The starting design was a 73-residue helical minibinder that lay across several strands and adjoining loops of its target, a DUF1330 domain-containing protein from Pseudomonadota.

Target sequence: MSTNSCQALVQLFLPVYGNDGKAFPRAMFDAVRDELTEEFGGATAFAHSPAVGAWEDDDGDVCRDDVILYEVMADTLDREWWQGYRKTLEARFEQEEILLRATAVERL

Starting binder sequence: ESEIKREKKAAARKIRNSLSKKEVLRLLKKYGYSASRYKSFSGFSGYELRILLKFAIQNKNKSNFKKLKAAIQ

Predicted starting complex, target first:
Amino acid sequence: MSTNSCQALVQLFLPVYGNDGKAFPRAMFDAVRDELTEEFGGATAFAHSPAVGAWEDDDGDVCRDDVILYEVMADTLDREWWQGYRKTLEARFEQEEILLRATAVERL
Amino acid sequence: ESEIKREKKAAARKIRNSLSKKEVLRLLKKYGYSASRYKSFSGFSGYELRILLKFAIQNKNKSNFKKLKAAIQ
Repeated sequence: MSTNSCQALVQLFLPVYGNDGKAFPRAMFDAVRDELTEEFGGATAFAHSPAVGAWEDDDGDVCRDDVILYEVMADTLDREWWQGYRKTLEARFEQEEILLRATAVERL
Repeated sequence: ESEIKREKKAAARKIRNSLSKKEVLRLLKKYGYSASRYKSFSGFSGYELRILLKFAIQNKNKSNFKKLKAAIQ
């Protein structure tokens, strides 16, 4: 019935630094990765995190990224789930808006 | 402290209200720490690019913020 071809690439962009100028703890980004992996499986979700020790905070570490990107390859785009998750993340990261994009993907 | 927070808010408002898509894209390519890792923004709308630029301004590193602030004057 359905095929194994990928139908959408979902891109989620989150800020490294909050409105107060402090970097969010690495654990918050790890939690998002884990939530996406639980929902979509490890092969269809991944994150681009800075290296350990690159966070700028009270420890003197410096994070050089200003955005963390998660990509999920989904066979179907569950718009209601993603809109709910976006709202959850907007609250968690204290942002009026985060960026969530979906791009149609053709199997090659 | 509160002066820098106020300056960041003013910059975000200027980005939202005053900068063209072309200018936002130029600033993202030049001053965004992640620009080289996210190869092309050509398919992004101006609205999407402004969100990404706001995230760049939130970076507390004064060097990045000062560069961005000067560039949007």

Helix 4 of the binder supplied most of the interface. Its Ile51, Leu52 and Phe55 covered a hydrophobic patch that included target Phe13, Pro15, Val67 and Leu99, flanked by polar contacts from binder Glu48, Lys54 and Gln58. Helix 3 ran beside target Arg64 to Val67. All structures and binding effects described here were computed, and experiments might show otherwise. Each trial was compared with the reference, the best design at that point, beginning with this one.

Trial 1 compared the F55Y and Q58N variant with the reference, and its predicted binding was judged about equivalent. On helix 4, Tyr55 added hydrogen bonds to the backbone of target Phe13 and Leu99, while the shorter Asn58 lost the bond to the backbone of target Tyr17. The binder shifted and its Ser34 lost hydrogen bonds too, so gains and losses may have cancelled. Neither swap was kept.

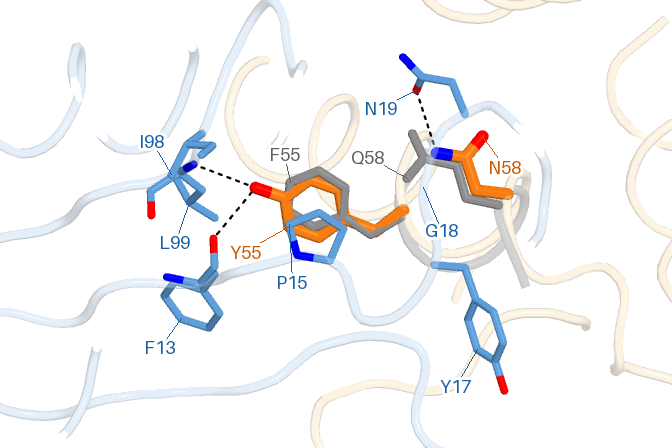
F55Y and Q58N near target Phe13, Tyr17 and Leu99, with old side chains gray, new ones orange and target residues blue. Throughout, dashed lines are the polar contacts of just the one model drawn; a bond that most other predictions lack is treated as absent in the text.

For Y33W with F55A in trial 2, the takeaway was that modelled binding deteriorated. Alanine gave up the ring's packing against target Leu14, Pro15, Val67 and Ile98, probably leaving that patch poorly filled. In the shifted pose, Trp33 on helix 3 lay against target Val67 to Leu69, whereas tyrosine had met Arg64 and Asp65.

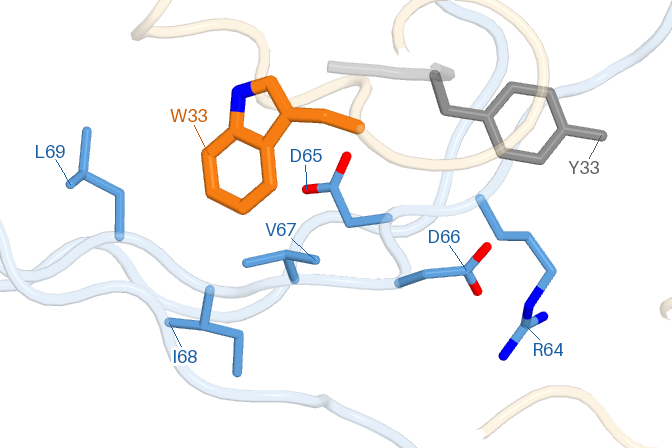
Y33W beside target Arg64 through Leu69.

The predicted outcome of F44I and K54H in trial 3 was a large loss of binding. The binder's loop residue 44 let go of target Phe13 and Arg101, and position 54 exchanged hydrogen bonds with target Asn19 and Gln95 for contacts with Phe13 and Asp65. The binder sat differently altogether, possibly because two separate anchors were removed at once.

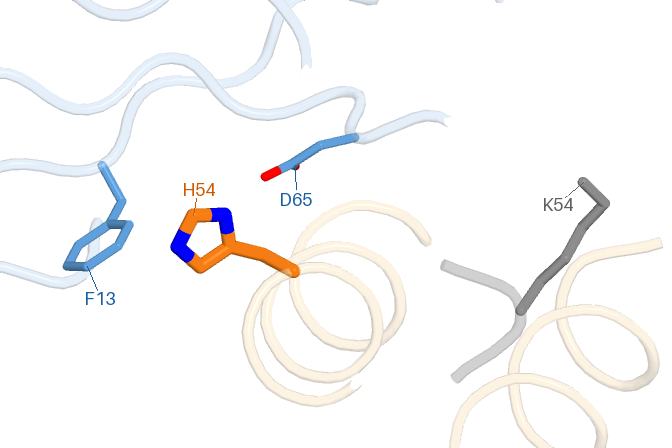
K54H near target Phe13 and Asp65, with the old binder laid onto the new pose.

Should S34T and I51R be made, trial 4 predicted, recognition of the target would deteriorate sharply. Thr34 lost serine's hydrogen bonds to target Asp66 and the Val67 backbone. Arg51 retained packing against target Glu97 and Leu99 and formed a salt bridge with the former, but it approached the like charge of target Arg86. Repulsion and disturbed neighbouring contacts on helix 4 may have outweighed the bridge.

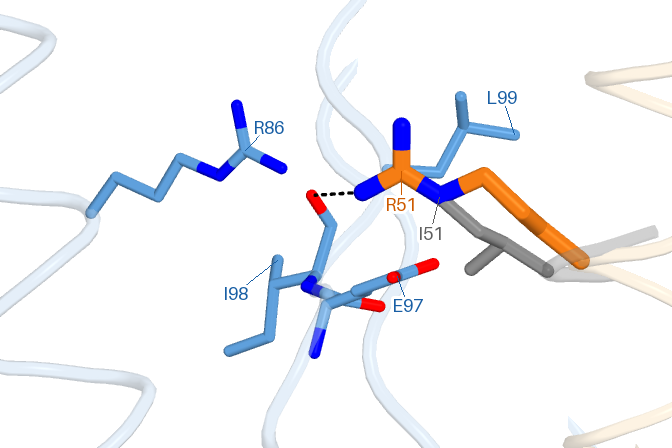
I51R among target Arg86, Glu97, Ile98 and Leu99.

Trial 5 marked the L52T and Q58F variant as probably a far worse binder. It could not be placed reliably, so its contacts were unknown. In the reference, Leu52 rested on target Phe13, Val67 and Leu99, a surface likely to suit small, polar threonine less well. Phenylalanine also lacks the amide that let binder Gln58 bond to the backbone of target Tyr17.

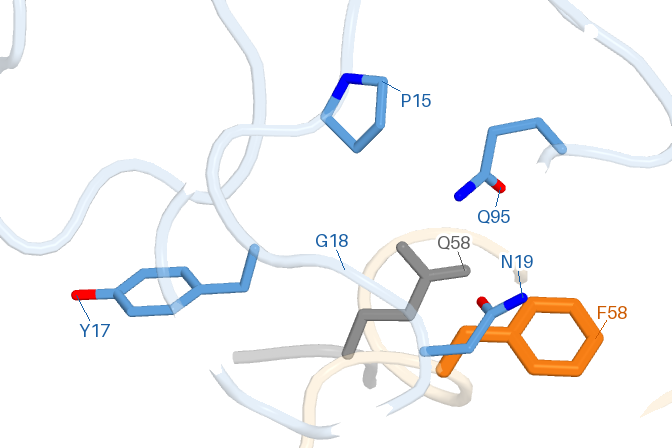
Q58F with target Tyr17, Gly18 and Asn19.

On the prediction from trial 6, S34I and Y47R would leave binding much the same. Ile34 traded serine's hydrogen bonds for packing against target Phe13 and Val67, while its neighbours formed backbone bonds to target Asp66 and Val67. On helix 4, Arg47 replaced a hydrogen bond to target Glu97 with a salt bridge, but binder Arg37 lost its bridge to target Asp65. The exchanges apparently balanced, and the reference stood.

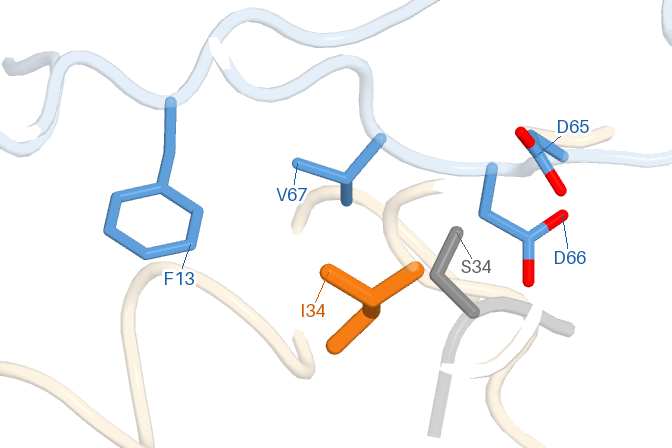
S34I beside target Phe13, Asp65, Asp66 and Val67.

Trial 7 set G32N and I51R against the reference, and computed binding was judged far worse. No dependable pose emerged to explain it. The binder's loop residue Gly32 had only grazed target Asp66, whereas Ile51 had leaned on target Glu97 and Leu99. A second large loss with Arg51 cast suspicion on that swap, although neither trial isolated it.

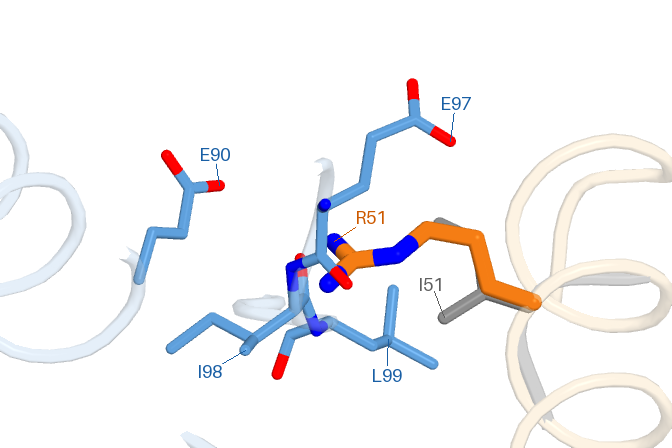
I51R near target Glu97 and Leu99, with the variant laid onto the earlier design's pose.

With L52F and A56N in trial 8, the finding was that predicted binding declined. On helix 4, Phe52 kept leucine's partners, and Asn56 added a hydrogen bond to target Asp66. Binder Ser34, however, lost its bonds to that same aspartate and the Val67 backbone, suggesting that the larger side chains were accommodated at the expense of helix 3.

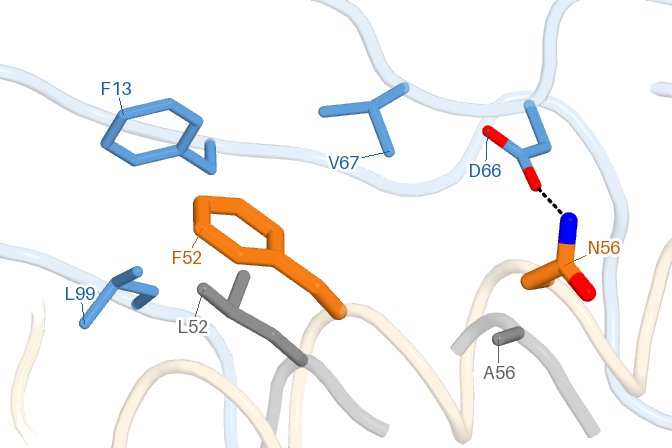
L52F and A56N against target Phe13, Asp66, Val67 and Leu99.

The outcome of G32K and F55L in trial 9 was a loss of modelled binding. Lys32, like glycine, hardly reached target Asp66. Leu55 held target Pro15 and gained Phe13 and Gln95, but left Leu14, Val67 and Ile98. The pose moved and helix 3 lost polar contacts, hinting that hydrophobicity alone could not replace a broad aromatic ring.

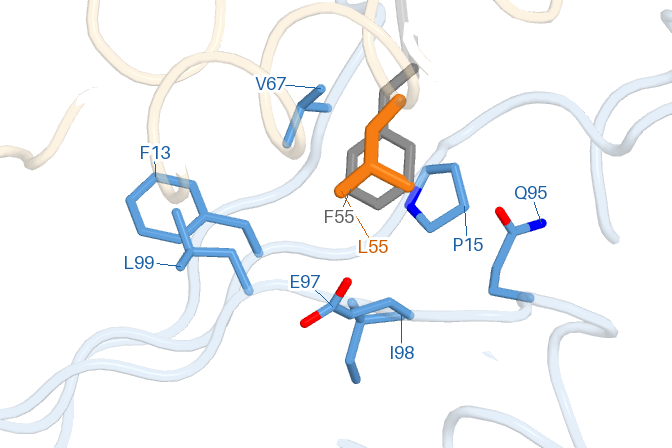
F55L among target Phe13, Pro15, Val67 and Gln95.

Were K39L and F55Y made, trial 10 predicted, recognition of the target would improve. Loop residue 39, previously without a stable partner, now packed against target Phe13 in a shifted pose. Tyr55 retained most of the ring's packing and bonded to the backbone of target Phe13 and Leu99, its hydroxyl plausibly satisfying polar groups beside the hydrophobic patch. Tyrosine had brought no net gain alongside Q58N, so neither swap could claim sole credit. Both entered the new reference.

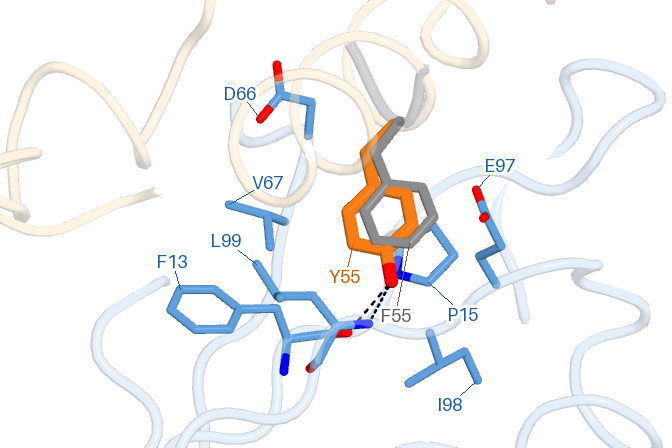
F55Y among target Phe13, Pro15, Val67 and Leu99.

Trial 11 identified the R37E and I51T variant as probably a worse binder. Position 37 on helix 3 had no lasting contact in either the new reference or the variant. Thr51 only brushed target Glu97 and Leu99, where isoleucine had packed, making lost nonpolar bulk the likelier cause.

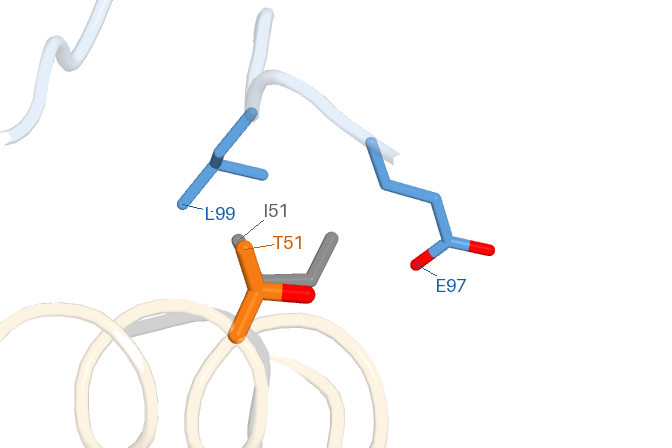
I51T beside target Glu97 and Leu99.

On the prediction from trial 12, F44Y and E48D would make binding weaker. Tyr44 still lay against target Phe13 and Arg101. The shorter Asp48 kept the salt bridge to that arginine but no longer packed against it, and binder Gly43 lost its backbone hydrogen bond there. Target Arg101 thus seemed to need a close fit as well as an opposite charge.

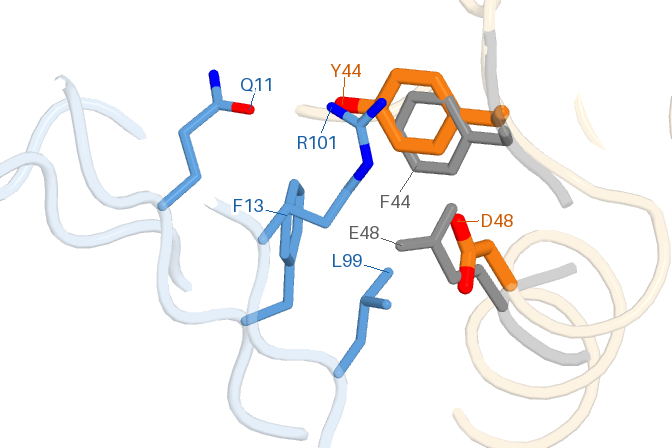
F44Y and E48D near target Phe13, Leu99 and Arg101.

Trial 13 weighed I51E and K54H against the reference, and predicted binding was judged far worse. Glu51 gave up isoleucine's packing and put a negative charge near target Glu97, where repulsion was likely. His54, shorter than lysine and usually uncharged, lost the hydrogen bonds to target Asn19 and Gln95.

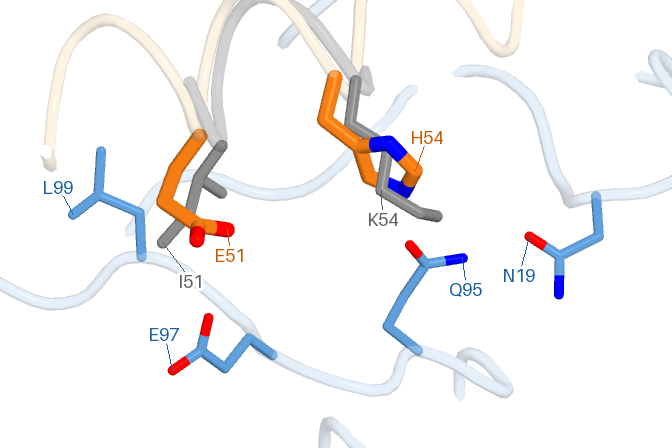
I51E and K54H with target Asn19, Gln95, Glu97 and Leu99.

For K54T with S63Q in trial 14, the takeaway was that computed binding deteriorated. Position 63 on helix 5 had no stable target contact before or after. Thr54 lost lysine's bonds to target Asn19 and Gln95, probably for lack of reach, and a new salt bridge from binder Arg16 to target Glu96 apparently did not compensate.

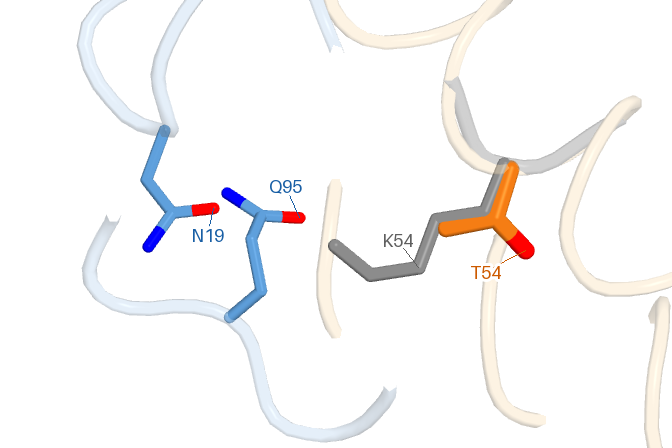
K54T near target Asn19 and Gln95.

The expected outcome of F44N and Q58N in trial 15 was a large loss of binding. Asn44 left target Phe13 and scarcely met Arg101, while nearby binder Leu39 and Gly43 lost their holds on the same pair. Asn58 kept the bond to the backbone of target Tyr17 but lost one to Gln95. The wider damage around the binder's loop pointed to the missing ring as the main cause.

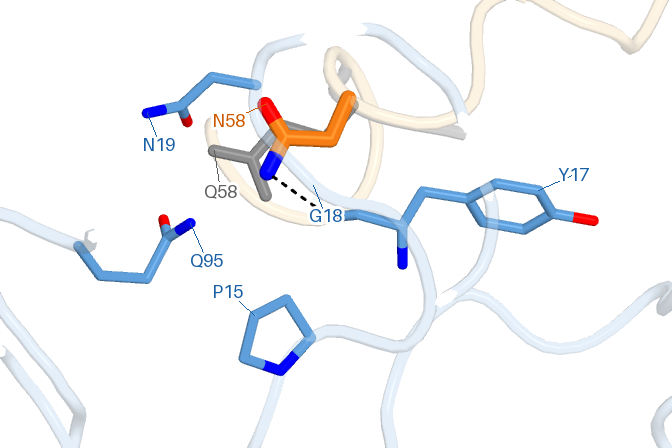
Q58N beside target Tyr17, Gly18 and Gln95.

Should Y38W and Y55E be made, trial 16 predicted, recognition would deteriorate greatly. Trp38 on helix 3 packed against target Pro50 and Leu69, whereas tyrosine had made only glancing contacts. Glu55, however, lost both the aromatic packing and the bonds to the backbone of target Phe13 and Leu99. A carboxylate is costly to remove from water and probably suited this nonpolar site poorly.

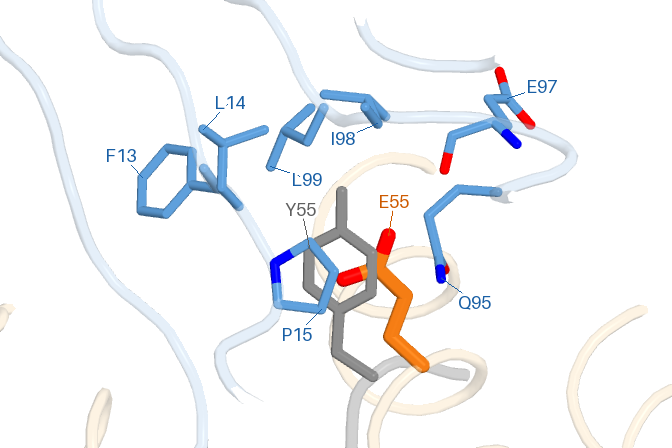
Y55E among target Phe13, Pro15, Glu97 and Leu99.

Trial 17 marked the Y55M and N61Q variant as probably a worse binder. Flexible Met55 packed against target Phe13, Leu14 and Ile98 but lacked tyrosine's hydrogen bonds. Binder loop residue 61 remained marginal to the interface. The pose shifted and helix 3 lost contacts with target Arg64 to Asp66, again suggesting that a ring at 55 helped seat the binder.

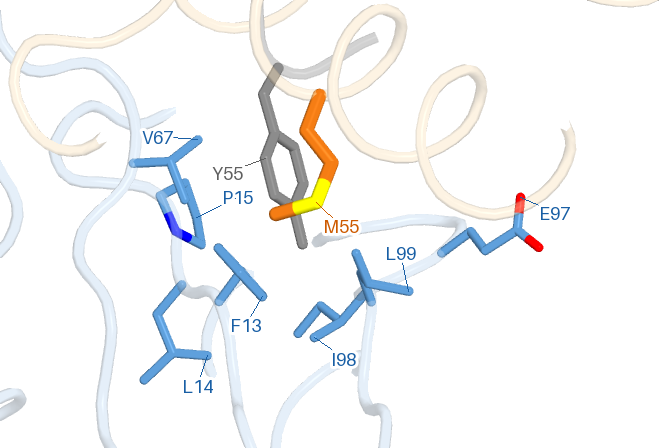
Y55M among target Phe13, Leu14, Pro15 and Ile98.

On the prediction from trial 18, I4F and N59A would make binding stronger. On helix 4, Ala59 kept the contact with target Tyr17, added packing against Asp66 and bonded through its backbone to Arg64, perhaps because a smaller side chain allowed a closer approach. Position 4 on helix 1 had no stable target contact either way, though an indirect effect remained possible, as neighbouring Lys5 now touched target Asp20. Both swaps were kept.

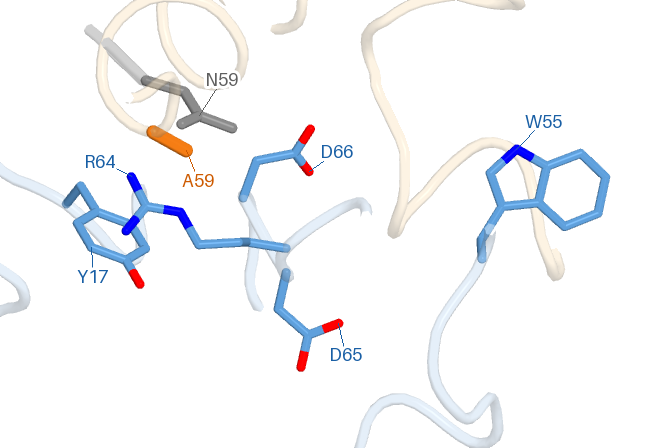
N59A near target Tyr17, Arg64 and Asp66.

The best design overall carried I4F, K39L, F55Y and N59A. It was predicted to bind far better than the starting design, and its interface was modelled with confidence.

Final binder sequence: ESEFKREKKAAARKIRNSLSKKEVLRLLKKYGYSASRYLSFSGFSGYELRILLKYAIQAKNKSNFKKLKAAIQ

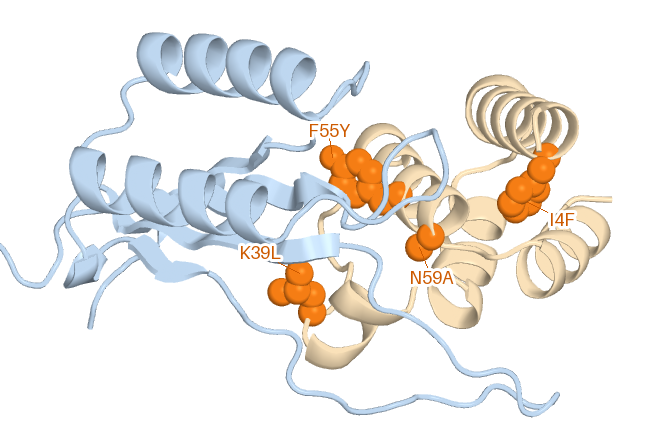
The final complex, with the target pale blue, the binder pale orange and side chains that differ from the start as orange spheres.

Because the swaps came in pairs, preferences at single positions remained inferences. The predictions favored a hydrophobic core on binder helix 4, with Ile51, Leu52 and an aromatic ring at 55, where tyrosine could also bond to the target backbone. Around target Phe13 and Arg101, they favored binder Leu39, Phe44 and the longer acid Glu48. Toward the target's loops, they favored the polar reach of binder Lys54 and Gln58 and a small residue at 59, while binder positions 34 and 47 tolerated a joint change that supplied replacement contacts. On the binder, they argued against either charge or a small polar residue at 51, a shorter side chain at 54, and loss of the aromatic ring at 44 or 55.